Side-chain edits in a minibinder against a secretion system sorting domain

A lysine on a strand near the target's C terminus marks the binding site, where it meets the backbone of a binder loop. The target is a secretion system C-terminal sorting domain-containing protein from Bacteria candidate phyla, and the binder is a three-helix minibinder of 69 residues. All structures and outcomes described here are computed predictions, and none is an experimental measurement.

Target sequence: MPEVEQERGWDLGWLSFTNPTDGNLKVRYAYQRPTNLGIVGYDVQGRNCFSFHRRLSGQGTIGLDLTRLPEGVYLLRITEGDHQRIEKLVLLK

Starting binder sequence: MSKDEKEAGEIALELADKYMPNGTPSPEKPTEEDKEKAVRWYEIIVKLHPDDKSAREFIKLVADLFLNN

A model of the two together, with the target as the first chain:
């Protein structure tokens, strides 16, 4: 698996991204089988600020452009098939 | 920004800094006081977003990290 700053692995795959981010969020992944990836970002008041969904397999990198969002803390709901977890993203420009 | 929005933001920042210092939930168990803050935060978000089930479910999941740890 490639080196990453903030990462989480599980039996069928691996996902990572830089945190803090300047708004150009690079998401690296490696999935052994086709996986429905969801990343939904919420601000601290519960507003949905962005969402990303894609079916992925193999290894790759995806760029998410969050530069329009204000600096601050965001809470991410990350789904990978039936797996769900929560992570904190810090946006610093 | 409304009083509720400001309070929710302050609670969320405090709890995330304390219990998610590396971006993922810490194994540290929340104090009873911090659990009460998580409930308050959840209640505010439900009030702010009464018609947004997805936001309420997400914020409930985040708050549950502090109640079920």
């Amino acid at each position: 698996m490639p080196e990453v700053e903030q990462e989480r692995g599980w039996d069928l795959g691996w996902l990572s991204f830089t945190n803090p981010t300047d708004g150009n969020l690079k998401v690296r992944y490696a999935y052994q089988r086709p996986t429905n990836l969801g990343i939904v970002g919420y601000d601290v008041q519960g507003r949905n600020c962005f969402s990303f969904h894609r079916r992925l397999s193999g290894q790759g990198t995806i760029g998410l452009d969050l530069t329009r969002l204000p600096e601050g803390v965001y809470l991410l709901r990350i789904t990978e098939g039936d797996h769900q977890r929560i992570e904190k993203l810090v946006l610093l420009k | 920004m409304s009083k509720d929005e400001k309070e929710a933001g302050e609670i969320a920042l405090e709890l995330a800094d304390k219990y998610m210092p590396n971006g993922t939930p810490s194994p540290e168990k929340p104090t009873e006081e911090d659990k009460e803050k998580a409930v308050r935060w959840y209640e505010i978000i439900v009030k702010l977003h009464p018609d947004d089930k997805s936001a309420r479910e997400f914020i409930k999941l985040v708050a549950d990290l502090f109640l079920n740890n």

The lysine is target K88. The site also includes the target strand residues Y42, V73, L75, R77, I86 and E87, and a target loop running from D43 to N48. Each design is made from, and compared with, the best binder so far, called the template. Edit positions always refer to the binder.

The first design, G to P at position 23, is predicted to hurt binding severely. In the template, this loop glycine makes a backbone-to-backbone hydrogen bond with target K88, whereas the proline variant cannot be placed on the target with confidence. Proline lacks an amide hydrogen and restricts the backbone, so it plausibly disrupts the bond or the loop shape that supports it. The edit is discarded.

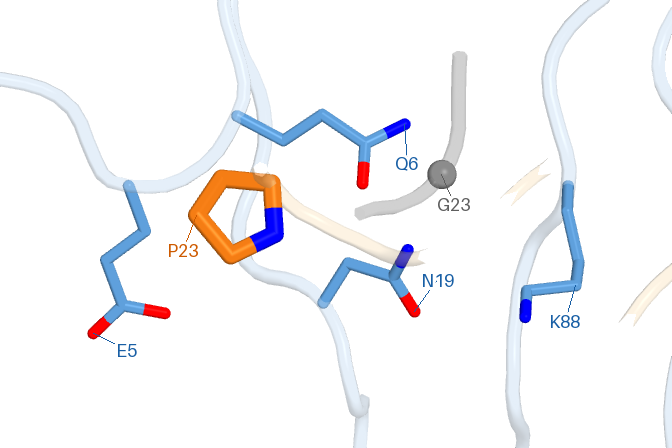
G to P at position 23, laid onto the template's pose near target N19 and K88, with the old side chain gray, the new one orange and target residues blue. Dashes in these pictures mark polar contacts in a single prediction; the text counts only contacts that most of the models share.

Carrying A to N at position 12, the binder is predicted to be much weaker than the template. The alanine, in helix 1, rests against target V44, and with asparagine no reliable binding geometry emerges. A larger, polar amide is probably hard to accommodate against this nonpolar side chain. The alanine stays.

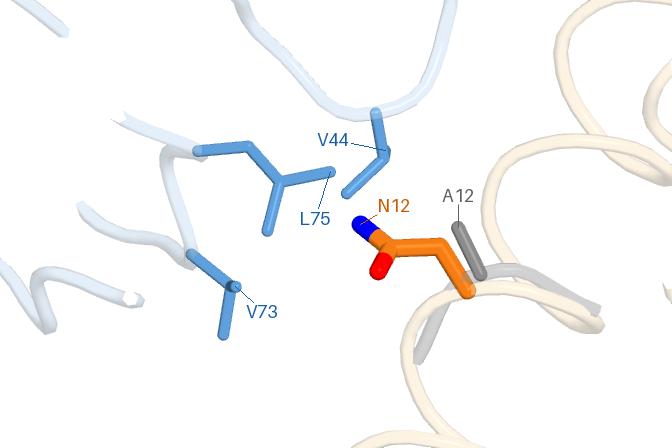
A to N at position 12, laid onto the template's pose beside target V44, V73 and L75.

With E to K at position 5, the binder is predicted to be looser than the template. In helix 1, either residue lies against target Q45 and hydrogen-bonds to it through the binder backbone, but only glutamate forms a salt bridge with target R47. The charge reversal removes that pairing and brings like charges together, which likely explains the loss. The template is unchanged.

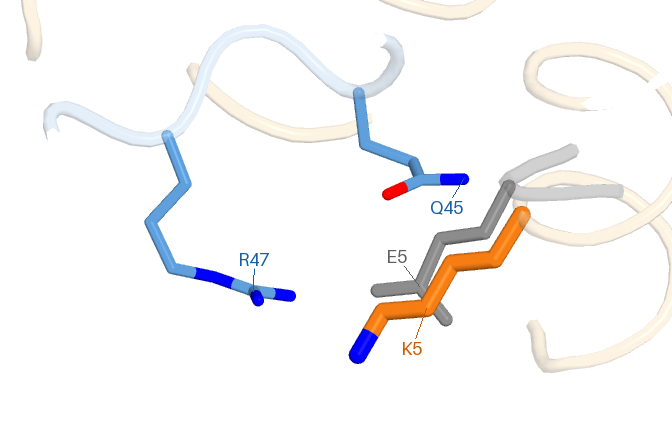
E to K at position 5, with target Q45 and R47.

The edit A to T at position 16 is predicted to be favorable for binding. The alanine in helix 1 only grazes target K88, while threonine sits against it and gains a hydrogen bond to it through the binder backbone. Elsewhere, binder D17 gains a salt bridge with K88, binder W41 meets target V44 and binder L48 meets target Q45, although binder H49 loses contact with target G46. The slightly larger side chain appears to seat the helix more snugly. This design becomes the template.

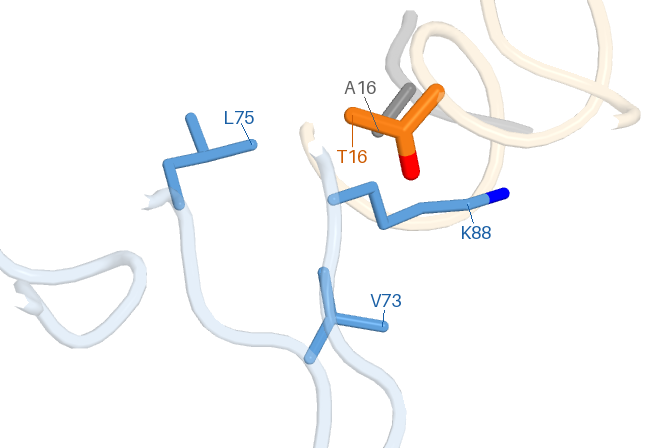
A to T at position 16, with target V73, L75 and K88.

Following M to Y at position 20, the binder is expected to bind the target much more weakly. The loop methionine lies against target L75, I86, E87 and K88. Tyrosine keeps I86, K88 and the backbone hydrogen bond to K88, but loses L75 and E87, and binder W41 loses target V44. A flexible, nonpolar chain may follow this surface in a way that a rigid ring cannot. The methionine is retained.

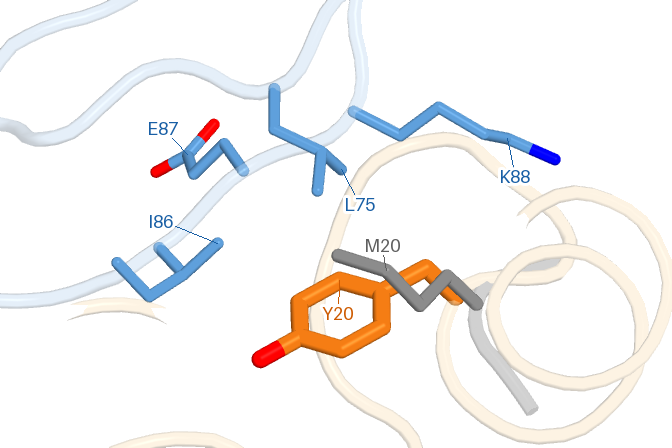
M to Y at position 20, with target L75, I86, E87 and K88.

Carrying W to L at position 41, the binder forms a modelled interaction that is weaker than the template's. The tryptophan in helix 2 hydrogen-bonds to the backbone of target V44 and lies against V44 and L75, whereas leucine makes no lasting contact with the target. The salt bridge from binder D17 to target K88 also disappears, as do the contacts of binder L48 with target Q45 and binder F58 with target V44. Leucine may be too short to span the gap, and it is not kept.

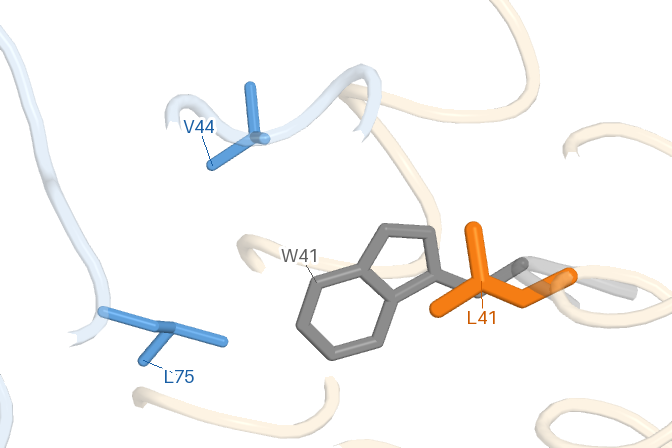
W to L at position 41, with target V44 and L75.

The next design combines K to R at position 6 with L to G at position 61, and is predicted to help binding. Position 6, in helix 1, has no persistent target contact with either residue. In helix 3, L61 lies against target Y42, L75 and I86, while glycine only brushes I86. Binder H49 regains target G46 and binder S54 gains a hydrogen bond to target Y42, but binder M20 loses target L75, and binder W41 and F58 lose target V44.

Removing a leucine may let the helix settle differently, but the contacts do not clearly explain the gain, and neither edit is tested alone. Both pass into the new template.

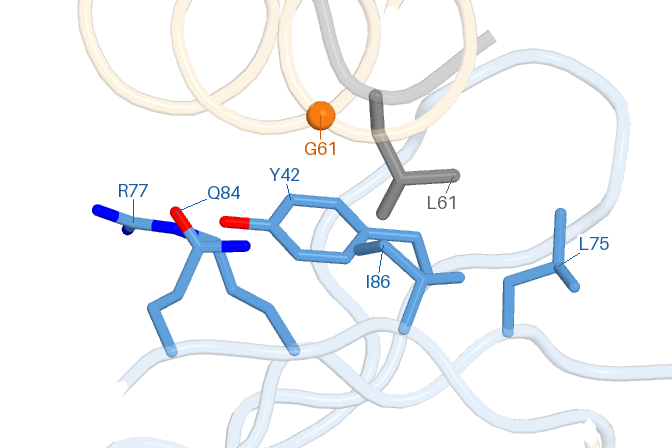
L to G at position 61, with target Y42, L75, R77 and I86.

Carrying W to Y at position 41, the binder is probably stronger than the template. The tyrosine hydroxyl can act as a donor much as the tryptophan ring nitrogen does, and the hydrogen bond to the backbone of target V44 persists. The contact with target L75 is lost, as is that between binder I45 and target G46. A smaller aromatic ring may fit more easily, although these contact changes alone do not account for the improvement. The tyrosine is carried forward.

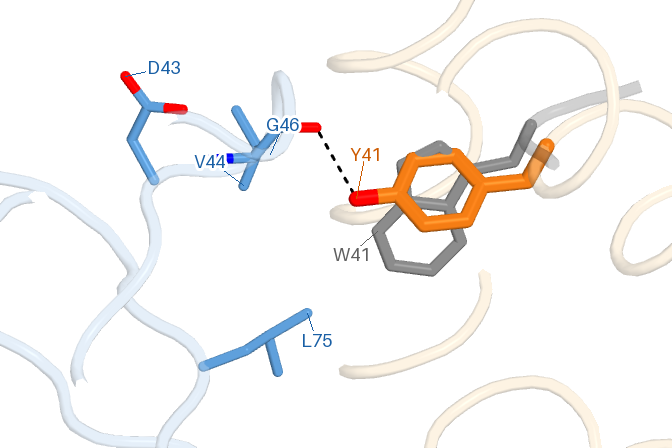
W to Y at position 41, with target D43, V44, G46 and L75.

With M to K at position 20 and S to A at position 54, the binder is predicted to be far looser than the template. Lysine keeps none of the methionine's hold on target I86, E87 and K88. In the same loop, binder G23 loses its hydrogen bond with K88 and binder T24 loses E87. At position 54 in helix 3, serine hydrogen-bonds to target Y42 and N48, whereas alanine has no hydroxyl and merely skims target R77.

Binder E57 also loses its packing against R77. New contacts from binder F58 to target R77 and I86, and from binder V62 to target L75, evidently do not compensate. A positive charge near K88 and the missing hydroxyl are both plausible causes, and this design cannot separate them. Both edits are dropped.

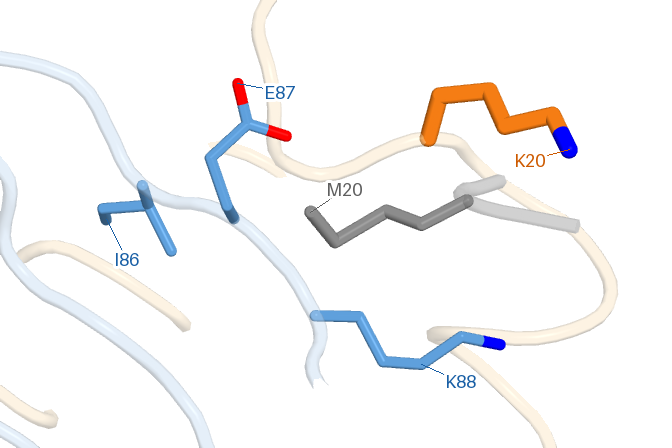
M to K at position 20, with target I86, E87 and K88.

The edit N to M at position 22 is predicted to be neutral for binding. The loop asparagine only brushes target N19, and methionine makes similarly faint contact with target N19 and V4. This position seems too peripheral for a nonpolar side chain to bury much surface. The template stands.

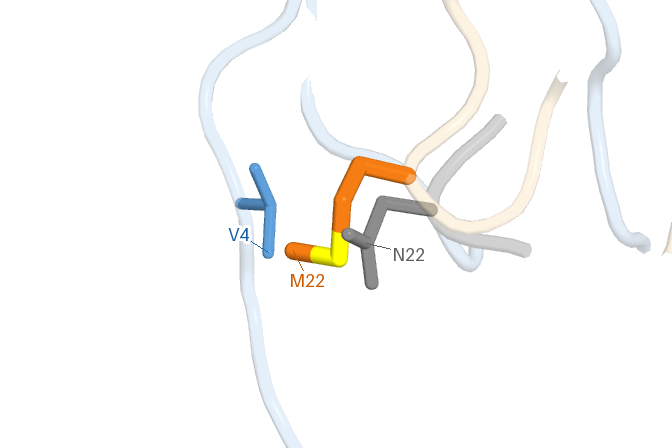
N to M at position 22, with target V4.

Following M to T at position 20 and S to R at position 54, the binder is expected to bind much more weakly. No dependable complex is modelled, so the new contacts are unknown. Threonine is probably too short to cover target I86, E87 and K88 as methionine does, and arginine may be too bulky for the place where serine bonds to target Y42 and N48. Either edit or both could be responsible, and neither is kept.

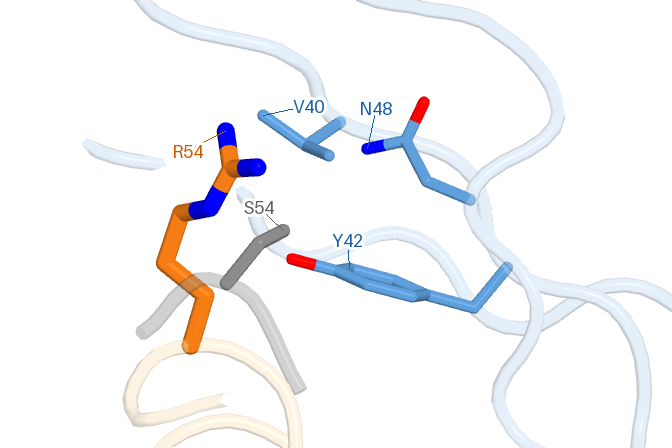
S to R at position 54, with target V40, Y42 and N48.

Carrying E to D at position 57, the binder forms a predicted interaction that roughly matches the template's. The glutamate in helix 3 lies against target R77 and forms a salt bridge with it, while the shorter aspartate keeps the contact without the bridge. This suggests that the ion pair adds little, as is common where water can reach the charges. The template keeps glutamate.

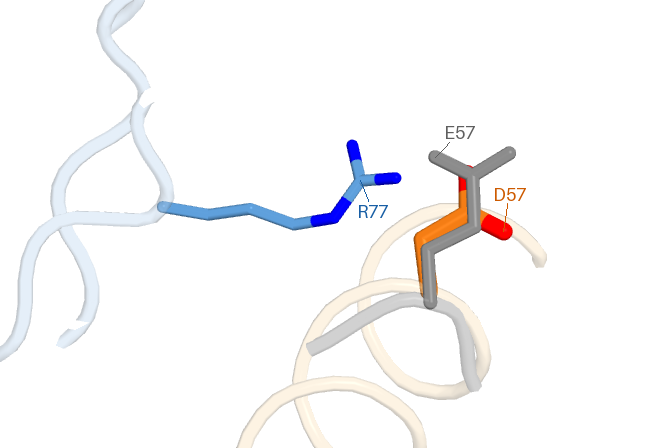
E to D at position 57, with target R77.

The A to Q edit at position 12 is predicted to hurt binding severely. The alanine's contact with target V44 gives way to a complex that cannot be modelled with confidence. Glutamine fares like asparagine despite its extra reach, which suggests that this spot has little tolerance for bulk, polarity or both. The edit is discarded.

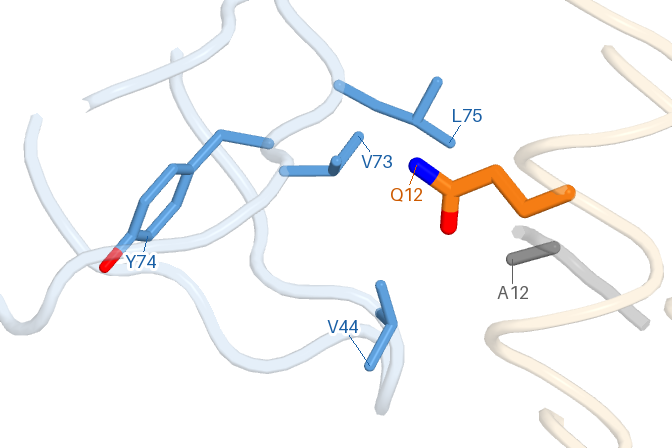
A to Q at position 12, with target V44, V73, Y74 and L75.

Carrying Y to F at position 41, the binder is probably no different in strength from the template. Without the hydroxyl, the hydrogen bond to the backbone of target V44 is gone and the ring only grazes that residue, while binder T16 gains contact with target L75. Since phenylalanine is tolerated and leucine fared worse on an earlier template, the aromatic ring may matter more than the hydrogen bond. The tyrosine remains.

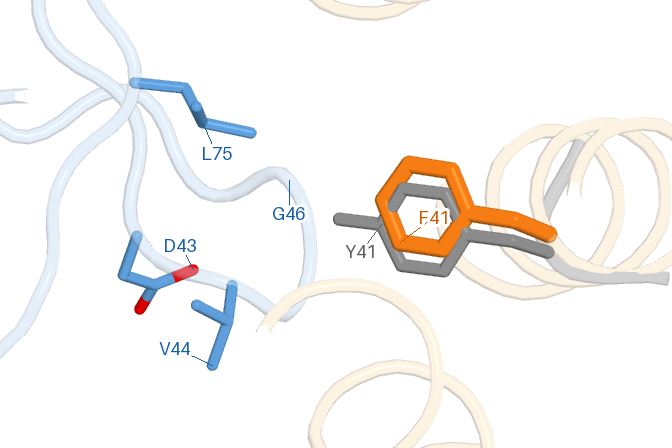
Y to F at position 41, with target D43, V44, G46 and L75.

With F to L at position 58, the binder is predicted to be on par with the template. The phenylalanine in helix 3 lies against target Y42, G46 and L75, and leucine keeps Y42 and L75. Binder T16 trades its hydrogen bond to target K88 for a packing contact, and binder L65 loses target I86. Nonpolar cover of Y42 and L75 appears sufficient, with or without a ring. The edit is not adopted.

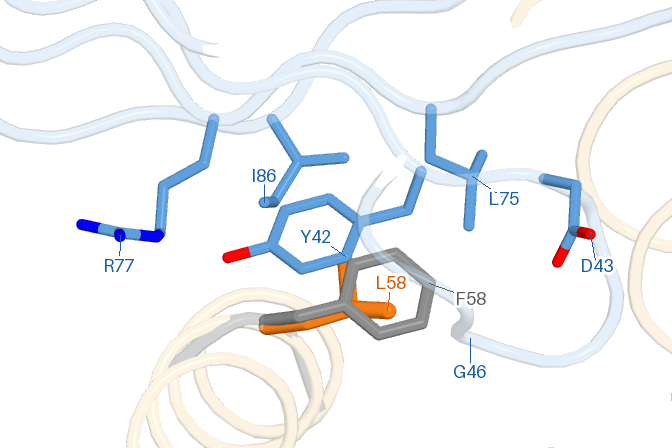
F to L at position 58, with target Y42, G46, L75 and I86.

The edit P to K at position 30 is predicted to be neutral for binding. Neither residue at this loop position stays in contact with the target, so the added charge and flexibility probably have little bearing on the interface. The proline stays.

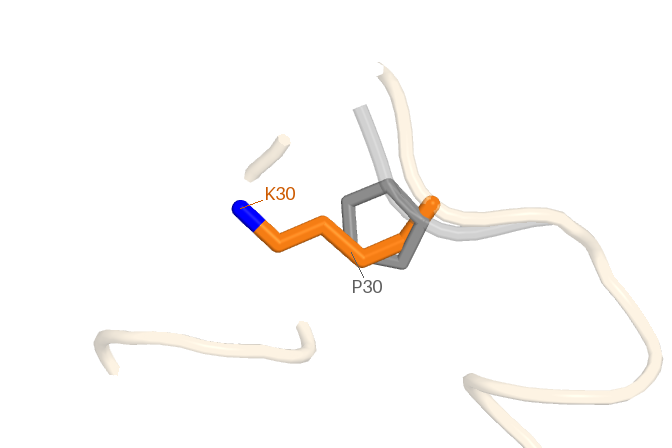
P to K at position 30, with no target residue close enough to be drawn.

The best design overall carries K to R at position 6, A to T at position 16, W to Y at position 41 and L to G at position 61. It is predicted to bind far better than the starting binder, and its interface is modelled with confidence.

Final binder sequence: MSKDEREAGEIALELTDKYMPNGTPSPEKPTEEDKEKAVRYYEIIVKLHPDDKSAREFIKGVADLFLNN

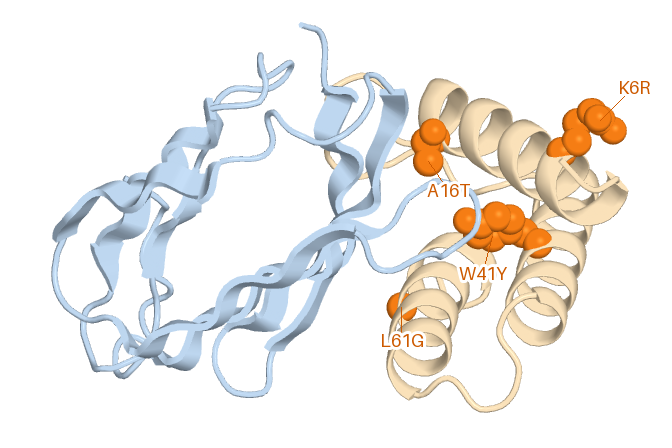
The final complex, with the target pale blue, the binder pale orange and the side chains that differ from the start as orange spheres.

The predictions favor a binder that holds both the target strand from I86 to K88 and the target loop from V44 to R47. On the strand, they favor flexible, nonpolar methionine at binder position 20, glycine at 23 for backbone pairing with K88, and threonine at 16. On the loop, they favor a small alanine at binder position 12 against V44, glutamate at 5 opposite R47, and an aromatic residue at 41, where tyrosine improves on tryptophan and phenylalanine does about as well.

In helix 3, phenylalanine or leucine at position 58 suits target Y42 and L75, and either acidic residue at 57 suits target R77. Serine at 54 bonds to target Y42 and N48 and is the prudent choice, although it is never edited alone. Glycine at 61 and arginine at 6 are supported only as a pair, and positions 22 and 30 tolerate the edits tried.

The predictions disfavor proline at 23, amide side chains at 12, lysine at 5, leucine at 41 and tyrosine at 20, as well as lysine or threonine at 20 combined with the loss of serine at 54.